The target is the PPC domain of AT-hook motif nuclear-localized protein 21 from Arabidopsis thaliana.

Target sequence: ANTLRAHILEVGSGCDVFECISTYARRRQRGICVLSGTGTVTNVSIRQPTAAGAVVTLRGTFEILSLSGSFLPPPAPPGATSLTIFLAGAQGQVVGGNVVGELMAAGPVMVMAASFTNVAYERLPLDEHEEHLQSGG

Starting minibinder sequence: SRRPTADALLEAAREVGPSMLPGLVVWALKVAIDEGNPRALRETLEVAARRIKSNIGWRHILLYLQWRGQEEAYRFFYRKFREWQRAQ

In silico complex, binder last:
């Protein structure tokens, strides 16, 4: 059956948010749609949307304003996995981009995600089903 | 040190490059819902319907609206999604 299941993933301080979500997708053999994220991250590398596509490493701790993206378990087409983040610095500066490499939690990071089977590229279910899951830290 | 308003993010969504568009749309939707700004919410979805070119992008936004309990917005955007699919 093509079911949509919503999950809350808790990623502990010092753990890699990107790897946690990726591992979850592999273990479930499901596509994962990242709907929301809260918490703080450190030393984030992002690819900015400039023509050059430069990767910038943001030193220090940043608050997550928005976290969104998708993860497909192998085998998956190139570019099927992506994670976009918007961040606030300690002085309120706002920056965003596509995450490159690790996304290290500076304190607990909570990720709200929905999972679906590869077959579920079909119609999304209207019913909401929520599960609470521990991060595989 | 200013977190952007829903209207500011809507304007950004009109211009942002395609690689950042889906993420920026989700952020704009979040802020529009949090502010209680239904006009910005609808207009952001209209921008998304014109500019999102991938099945994953469309489904992501639908899932987000469903998760946030936005039933009217979901039905509107789902109809646009079906229209887009037929045009492919």
């Amino acid at each position: 059956a093509n079911t949509l299941r919503a999950h809350i993933l808790e990623v502990g301080s010092g753990c890699d948010v990107f790897e946690c979500i990726s591992t979850y997708a592999r273990r479930r053999q499901r596509g994962i749609c990242v709907l929301s994220g809260t918490g703080t991250v450190t030393n984030v590398s992002i690819r900015q949307p400039t023509a050059a596509g430069a990767v910038v490493t943001l030193r220090g701790t940043f608050e997550i304003l928005s976290l969104s993206g998708s993860f497909l378990p192998p085998p998956a087409p190139p570019g099927a996995t992506s994670l976009t983040i918007f961040l606030a610095g300690a002085q309120g500066q706002v920056v965003g981009g596509n995450v490159v490499g690790e996304l290290m939690a500076a304190g607990p990071v909570m990720v709200m995600a929905a999972s679906f089977t590869n077959v579920a590229y079909e119609r999304l279910p209207l019913d909401e089903h929520e599960e609470h899951l521990q991060s595989g830290g | 040190s200013r977190r952007p308003t829903a209207d500011a993010l809507l304007e950004a969504a009109r211009e942002v490059g395609p690689s950042m568009l889906p993420g920026l749309v989700v952020w704009a939707l979040k802020v529009a819902i949090d502010e209680g700004n239904p006009r910005a919410l609808r207009e952001t979805l209209e921008v998304a319907a014109r500019r999102i070119k991938s099945n994953i992008g469309w489904r992501h936004i639908l899932l987000y609206l469903q998760w946030r309990g936005q039933e009217e917005a979901y039905r509107f955007f789902y109809r646009k999604f079906r229209e887009w699919q037929r045009a492919q």

All structures and binding effects described here are inferred by computation, and none has been measured.

## Design 1: positions 59 and 67

The binder edits p.Arg59Ile + p.Trp67Phe are expected to leave affinity about unchanged, so the starting design remains the current lead. In helix 4, Arg59 hydrogen-bonds to the backbone of target Ala120 and lies against Tyr121 and Leu124. Isoleucine, with no side-chain donor, keeps only Tyr121. The smaller ring at binder position 67 retains target Leu35 and Met112 but loses Ser36. As the pose shifts, new contacts from binder Leu63 may offset these losses.

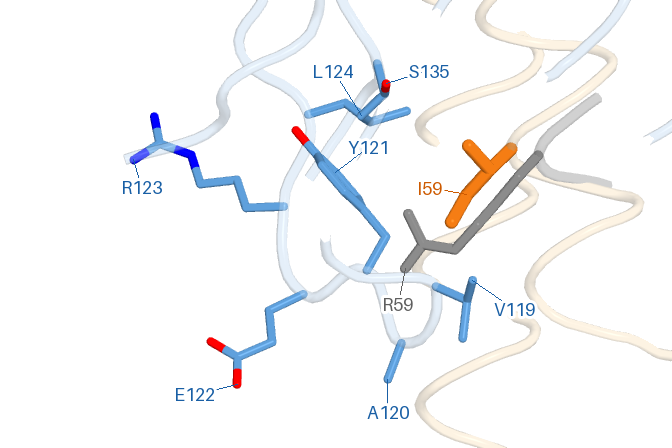
The p.Arg59Ile site, with the old side chain in gray, the new one in orange and target residues, including Ala120, Tyr121 and Leu124, in blue. Each close-up shows one of several predicted models, with close polar atoms joined by dashes; the text follows the consensus of the predictions, so the two can differ.

## Design 2: positions 23, 26 and 59

A large reduction in affinity is expected from p.Gly23Leu + p.Val26Asn + p.Arg59Leu. In helix 2 of the current lead, Gly23 grazes target Ser68, Thr84 and Phe86, while binder Val26 rests on Ser68. Leucine at 23 may crowd this close approach of helix to strands. However, the edited binder cannot be placed reliably, and no single edit can be blamed.

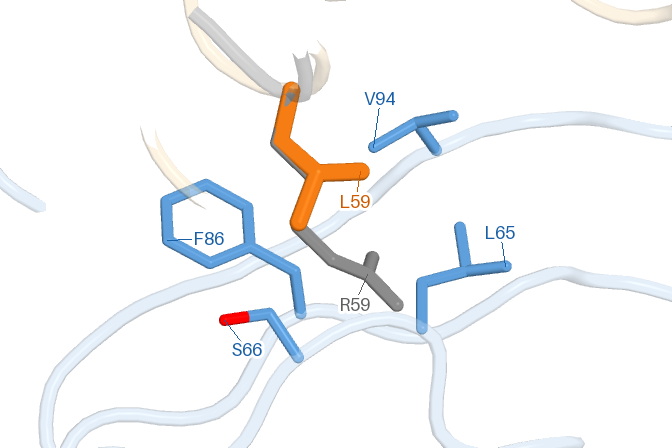
The p.Arg59Leu site, with the old binder superposed on the new pose, and target Leu65, Ser66, Phe86 and Val94.

## Design 3: positions 19 and 23

The pair p.Ser19Asp + p.Gly23Tyr is expected to reduce affinity sharply. Binder Ser19 only brushes target Pro49 and Asn98, and the new pose is too uncertain to assign contacts. This design and the previous one both replace binder Gly23 with a bulky residue, which suggests, without isolating the effect, that the target leaves little room there.

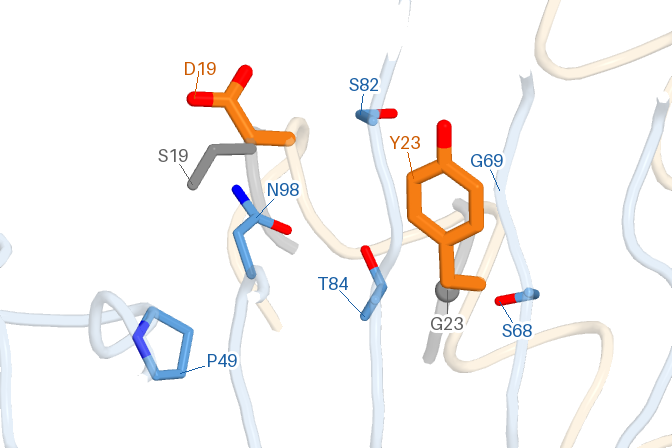
The edits p.Ser19Asp + p.Gly23Tyr, with target Pro49, Ser68, Thr84 and Asn98.

## Design 4: positions 24 and 60

With p.Leu24Phe + p.His60Ser, affinity is expected to be reduced. Binder Leu24 lies against target Phe86. Binder His60 sits among target Cys33, Ser68 and Gly69 and hydrogen-bonds to the Val34 backbone. Serine is probably too short to do the same, but no dependable pose emerges, and the added bulk at 24 could also contribute.

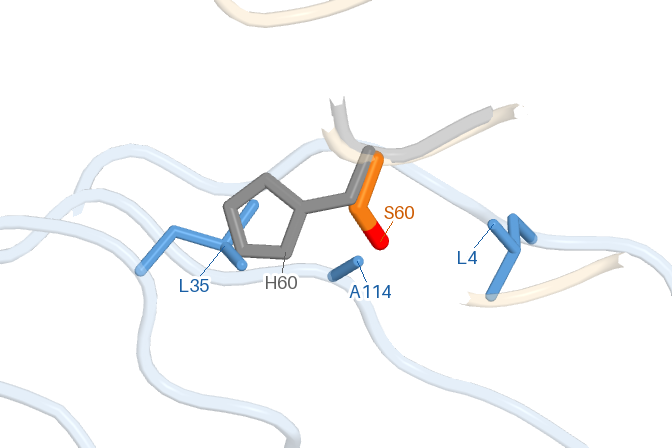
The p.His60Ser site, with the old binder overlaid on the new pose, and target Leu4, Leu35 and Ala114.

## Design 5: positions 59 and 64

Combining p.Arg59Ile + p.Tyr64Leu is expected to enhance affinity, and this design becomes the current lead. Ile59 gives up arginine's hydrogen bond and makes nonpolar contact with target Val119 and Tyr121, whereas Leu64 scarcely reaches target Leu35, on which tyrosine rests. The pose shifts, and binder Lys30 gains hydrogen bonds to target Ser66 and the Leu35 backbone. Since Ile59 also appears in the neutral first design, the benefit may lie in this repositioning.

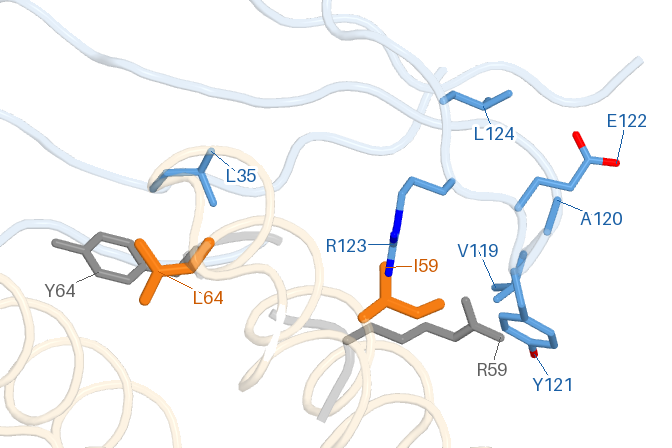
The edits p.Arg59Ile + p.Tyr64Leu, with target Leu35, Val119, Tyr121 and Leu124.

## Design 6: positions 24 and 60

The edits p.Leu24Met + p.His60Gln are expected to reduce affinity, though with some doubt, and are not retained. Methionine preserves leucine's contact with target Phe86. Glutamine keeps the hydrogen bond to target Val34 and the contact with Cys33, but loses Ser68 and Gly69. A flexible amide may fill this site less fully than a flat ring.

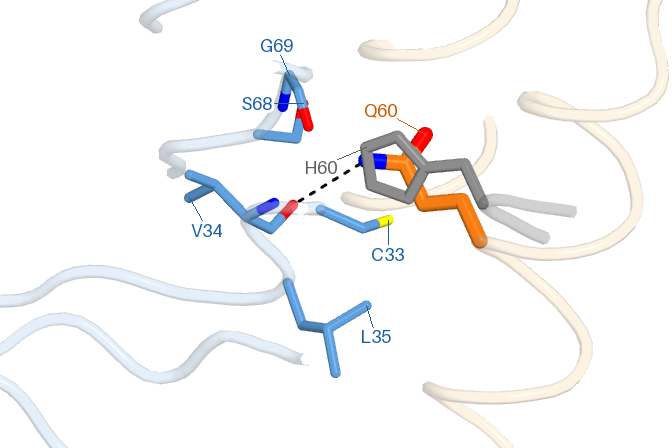
The p.His60Gln site, with target Cys33, Val34, Ser68 and Gly69.

## Design 7: positions 60 and 67

For p.His60Asp + p.Trp67Ile, the expected result is greatly reduced affinity. Of histidine's partners, Asp60 keeps only target Cys33, and the hydrogen bond to Val34 disappears. Ile67 still meets target Leu35 and Met112 but not Ser36. A charged carboxylate cannot donate a hydrogen bond and is costly to bury, so aspartate is a plausible cause, although the edits are not separated.

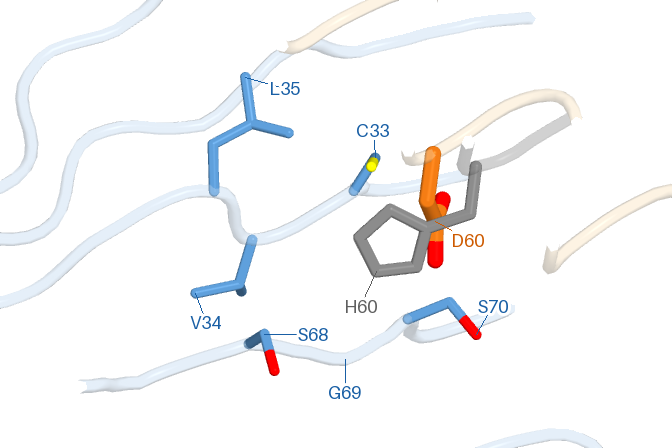
The p.His60Asp site, with target Cys33 to Leu35 and Ser68 to Ser70.

## Design 8: positions 27 and 67

Introducing p.Trp27Tyr + p.Trp67Ile probably reduces predicted affinity. Tyr27 covers target Leu65, Ser66 and Phe86, as tryptophan does, while Ile67 exchanges target Ser36 for Leu124. Elsewhere, binder Lys30 loses its hydrogen bond to target Ser66. These changes offer no clear explanation, although both designs carrying Ile67 fall behind, hinting that a ring is preferred there.

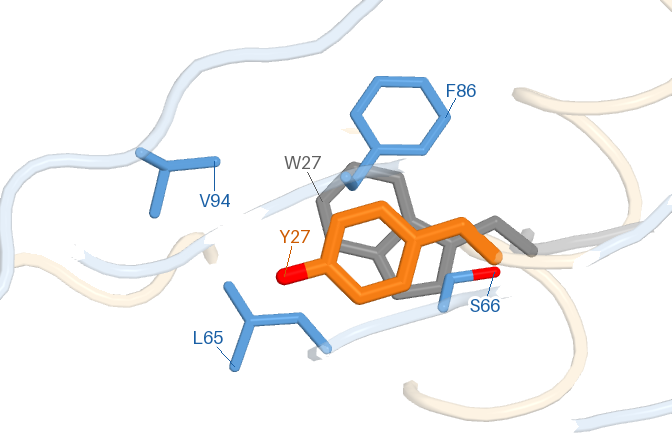
The p.Trp27Tyr site, with target Leu65, Ser66, Phe86 and Val94.

## Design 9: positions 66 and 67

Enhanced affinity is expected from p.Gln66Glu + p.Trp67Phe, and both edits enter the current lead. Gln66 hydrogen-bonds to the backbone of target Leu124, whereas glutamate finds no lasting partner. Phe67 keeps target Leu35 and trades Ser36 and Met112 for Leu4, Ala6 and Ala114, a nonpolar patch suited to a phenyl ring. That fit may explain the gain, but Phe67 brings no net benefit in the first design, so context or Glu66 may matter.

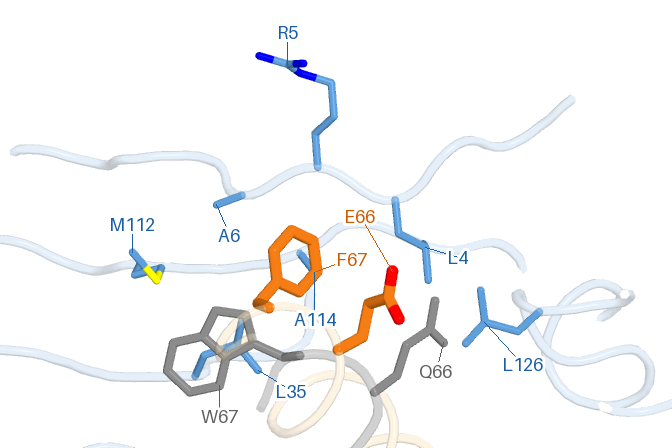
The edits p.Gln66Glu + p.Trp67Phe, with target Leu4, Ala6, Leu35, Met112 and Ala114.

## Design 10: positions 26 and 56

The pair p.Val26Pro + p.Ile56Tyr is expected to reduce affinity severely. Pro26 retains little of valine's contact with target Ser68. Tyr56 leaves target Ser70, isoleucine's partner, and only skims Leu72 and Phe116. Proline lacks a backbone amide hydrogen and may distort helix 2, which would fit the loss of the bond between binder Lys30 and target Ser66.

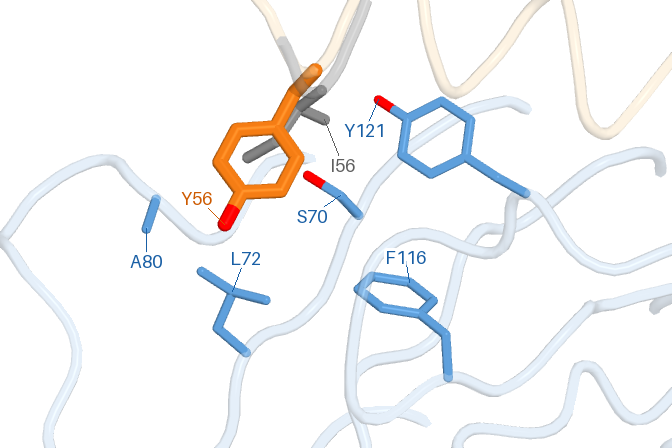
The p.Ile56Tyr site, with target Ser70, Leu72 and Phe116.

## Design 11: positions 27 and 64

With p.Trp27Met + p.Leu64Phe, a large reduction in affinity is expected. Met27 keeps target Leu65, Ser66 and Phe86 but loses Val94, while Phe64 meets target Leu35 more fully than leucine does. The pose shifts, separating binder Met20 from target Phe86 and breaking hydrogen bonds made by binder Lys30. Closer packing at one position appears insufficient to offset disruption along helix 2.

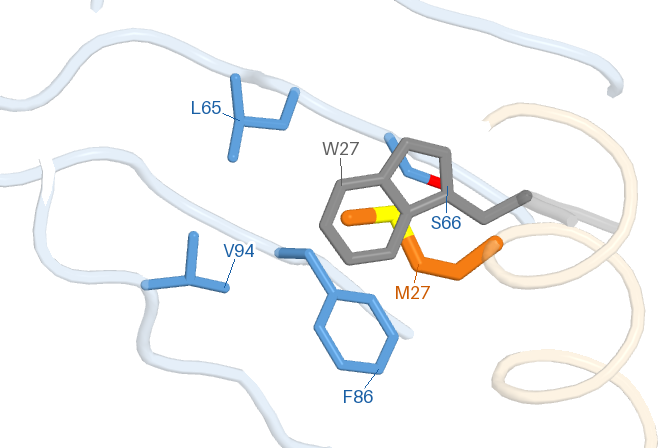
The p.Trp27Met site, with target Leu65, Ser66, Phe86 and Val94.

## Design 12: positions 2 and 27

The edits p.Arg2Lys + p.Trp27Phe are expected to enhance affinity and are carried forward. Lys2, in the amino-terminal loop, preserves arginine's contact with target Gly92. Phe27 holds target Leu65, Ser66 and Phe86, and binder Pro4 takes over the contact with target Val94. A compact, nonpolar ring may suit this largely hydrophobic surface, although its effect is not isolated. Binder Lys30 loses its hydrogen bonds here too, so they appear dispensable.

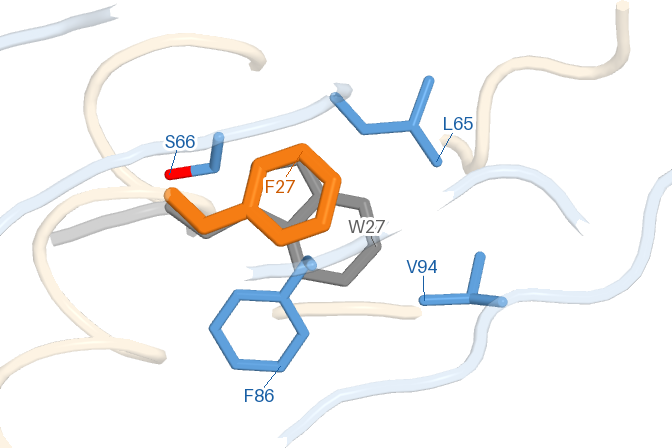
The p.Trp27Phe site, with target Leu65, Ser66, Phe86 and Val94.

## Design 13: positions 1 and 59

Little change in affinity is expected from p.Ser1Ala + p.Ile59Leu, and the current lead stands. Ser1 only grazes target Glu63 and Ala88, so little is lost when alanine makes no stable contact. Leu59 stays on target Tyr121 and exchanges Leu124 for Leu126, suggesting that either aliphatic isomer serves here.

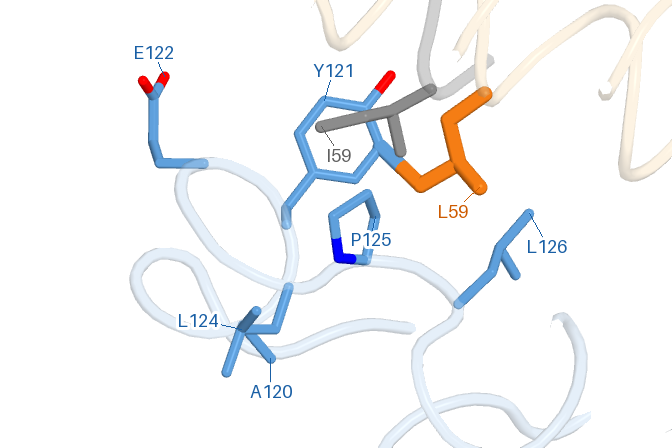
The p.Ile59Leu site, with target Tyr121, Leu124 and Leu126.

## Design 14: positions 60 and 66

The combination p.His60Gln + p.Glu66Gln is expected to leave affinity much the same and is not adopted. Gln60 again keeps target Cys33 and the Val34 hydrogen bond while losing Gly69. In a shifted pose, binder Gln66 bonds to the backbone of target Glu131, perhaps compensating. Glutamine thus seems tolerable at 60 in some settings, possibly because it preserves histidine's hydrogen bond.

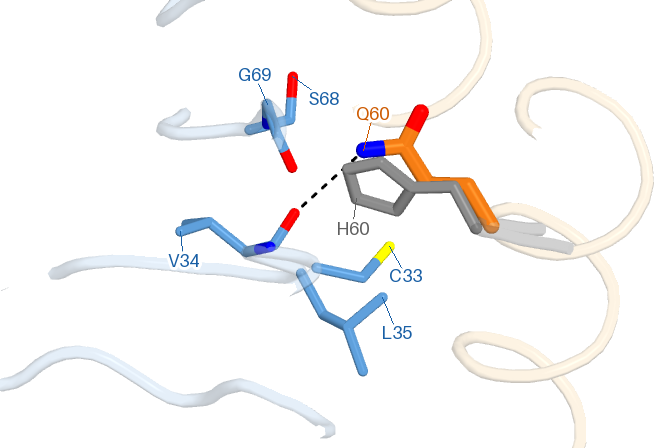
The p.His60Gln site, with target Cys33, Val34, Leu35 and Gly69.

## Design 15: positions 1 and 20

Affinity is expected to be strongly reduced by p.Ser1Arg + p.Met20His. Arg1, like serine, makes only glancing contacts. Met20 spans target Pro49, Thr84, Phe86 and Gly97, whereas histidine leaves Thr84 and Phe86 for Asn98 and a hydrogen bond to the Arg47 backbone. The pose shifts, and binder Arg3 loses its salt bridge with target Glu63. The new polar contact seems a poor substitute for methionine's flexible hydrophobic packing.

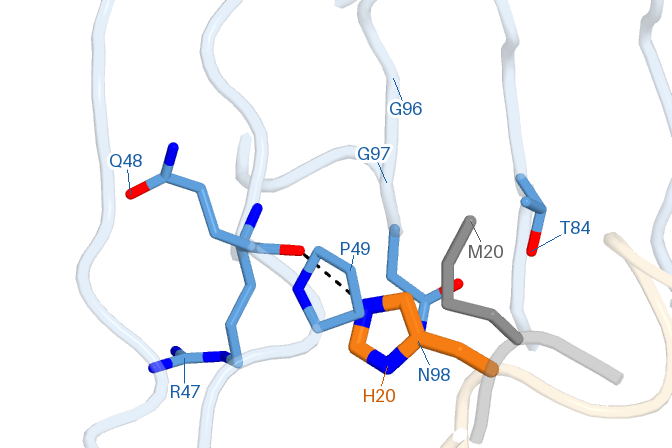
The p.Met20His site, with target Arg47, Pro49, Thr84, Gly97 and Asn98.

## Design 16: positions 75 and 78

The edits p.Arg75Asn + p.Tyr78Ile are expected to have little effect on affinity, leaving the current lead in place. In helix 5, Asn75 replaces a marginal contact with target Asp127 by a hydrogen bond to Arg123, and binder Ile78 meets target Tyr121 instead of Leu124. The shifted pose loses the salt bridge of binder Arg3, so gains and losses may cancel.

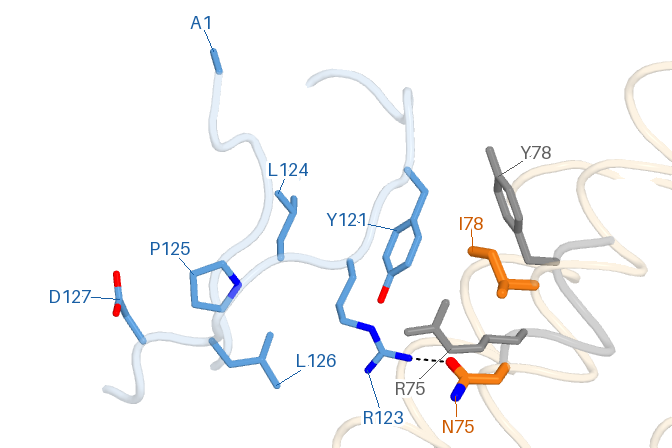
The edits p.Arg75Asn + p.Tyr78Ile, with target Tyr121, Arg123, Leu124 and Asp127.

## Design 17: positions 18, 55 and 64

Together, p.Pro18Ala + p.Asn55Pro + p.Leu64Tyr are expected to enhance affinity, and the design becomes the current lead. Positions 18 and 55 make no persistent target contact before or after. Tyr64 restores the starting residue and its packing against target Leu35. The ring may help, but Phe64 makes the same contact in a much poorer design, and the proline changes could act through helix geometry as the pose shifts.

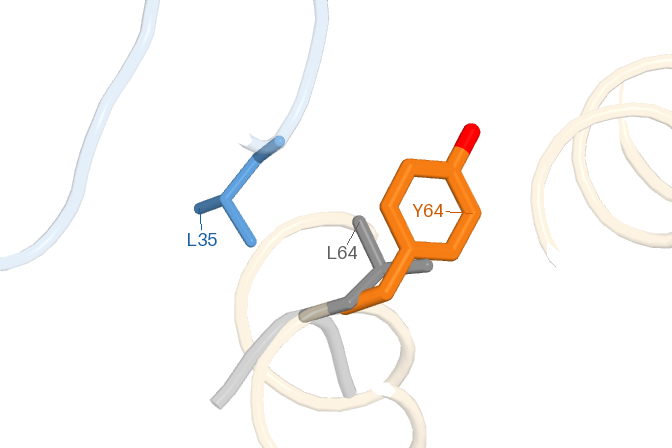
The p.Leu64Tyr site, with target Leu35.

## The resulting binder

Design 17 is the best overall, with a confidently modelled interface and greatly enhanced predicted affinity relative to the start. It carries p.Arg2Lys + p.Pro18Ala + p.Trp27Phe + p.Asn55Pro + p.Arg59Ile + p.Gln66Glu + p.Trp67Phe.

Final sequence: SKRPTADALLEAAREVGASMLPGLVVFALKVAIDEGNPRALRETLEVAARRIKSPIGWIHILLYLEFRGQEEAYRFFYRKFREWQRAQ

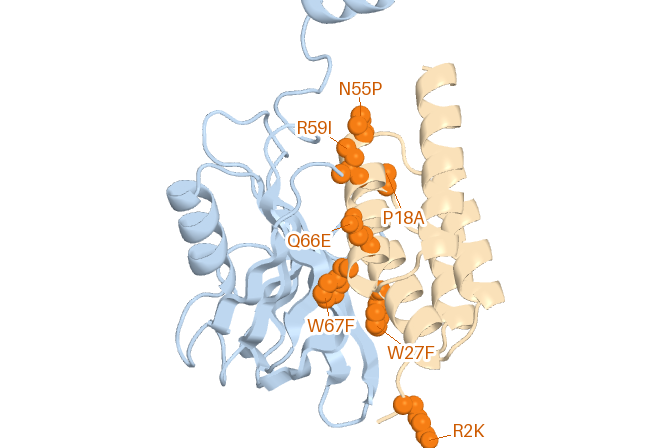
The final complex, with the target in pale blue, the binder in pale orange and side chains that differ from the start as orange spheres.

## What the target favors

The predictions favor a mostly hydrophobic face on helices 2 and 4, laid against the target's strands. On helix 2, flexible Met20 and aliphatic Leu24 meet target Phe86, binder Gly23 allows a close approach, and binder Val26 rests on target Ser68. A phenyl ring at 27 covers target Leu65, Ser66 and Phe86.

On helix 4, histidine is favored at 60, where it combines ring packing with a hydrogen bond to the backbone of target Val34. Binder Leu63 supplies aliphatic contact with target Leu4 and Cys33, while the binder's Tyr64 and Phe67 rings share target Leu35. Outside the helices, binder Arg3 pairs with target Glu63. Positions 59, 75 and 78 appear more permissive.

Because the edits come in groups, the cautions remain inferences. The predictions disfavor designs with bulk at 23, proline at 26, histidine at 20, methionine at 27, or serine or aspartate at 60, and probably those with isoleucine at 67.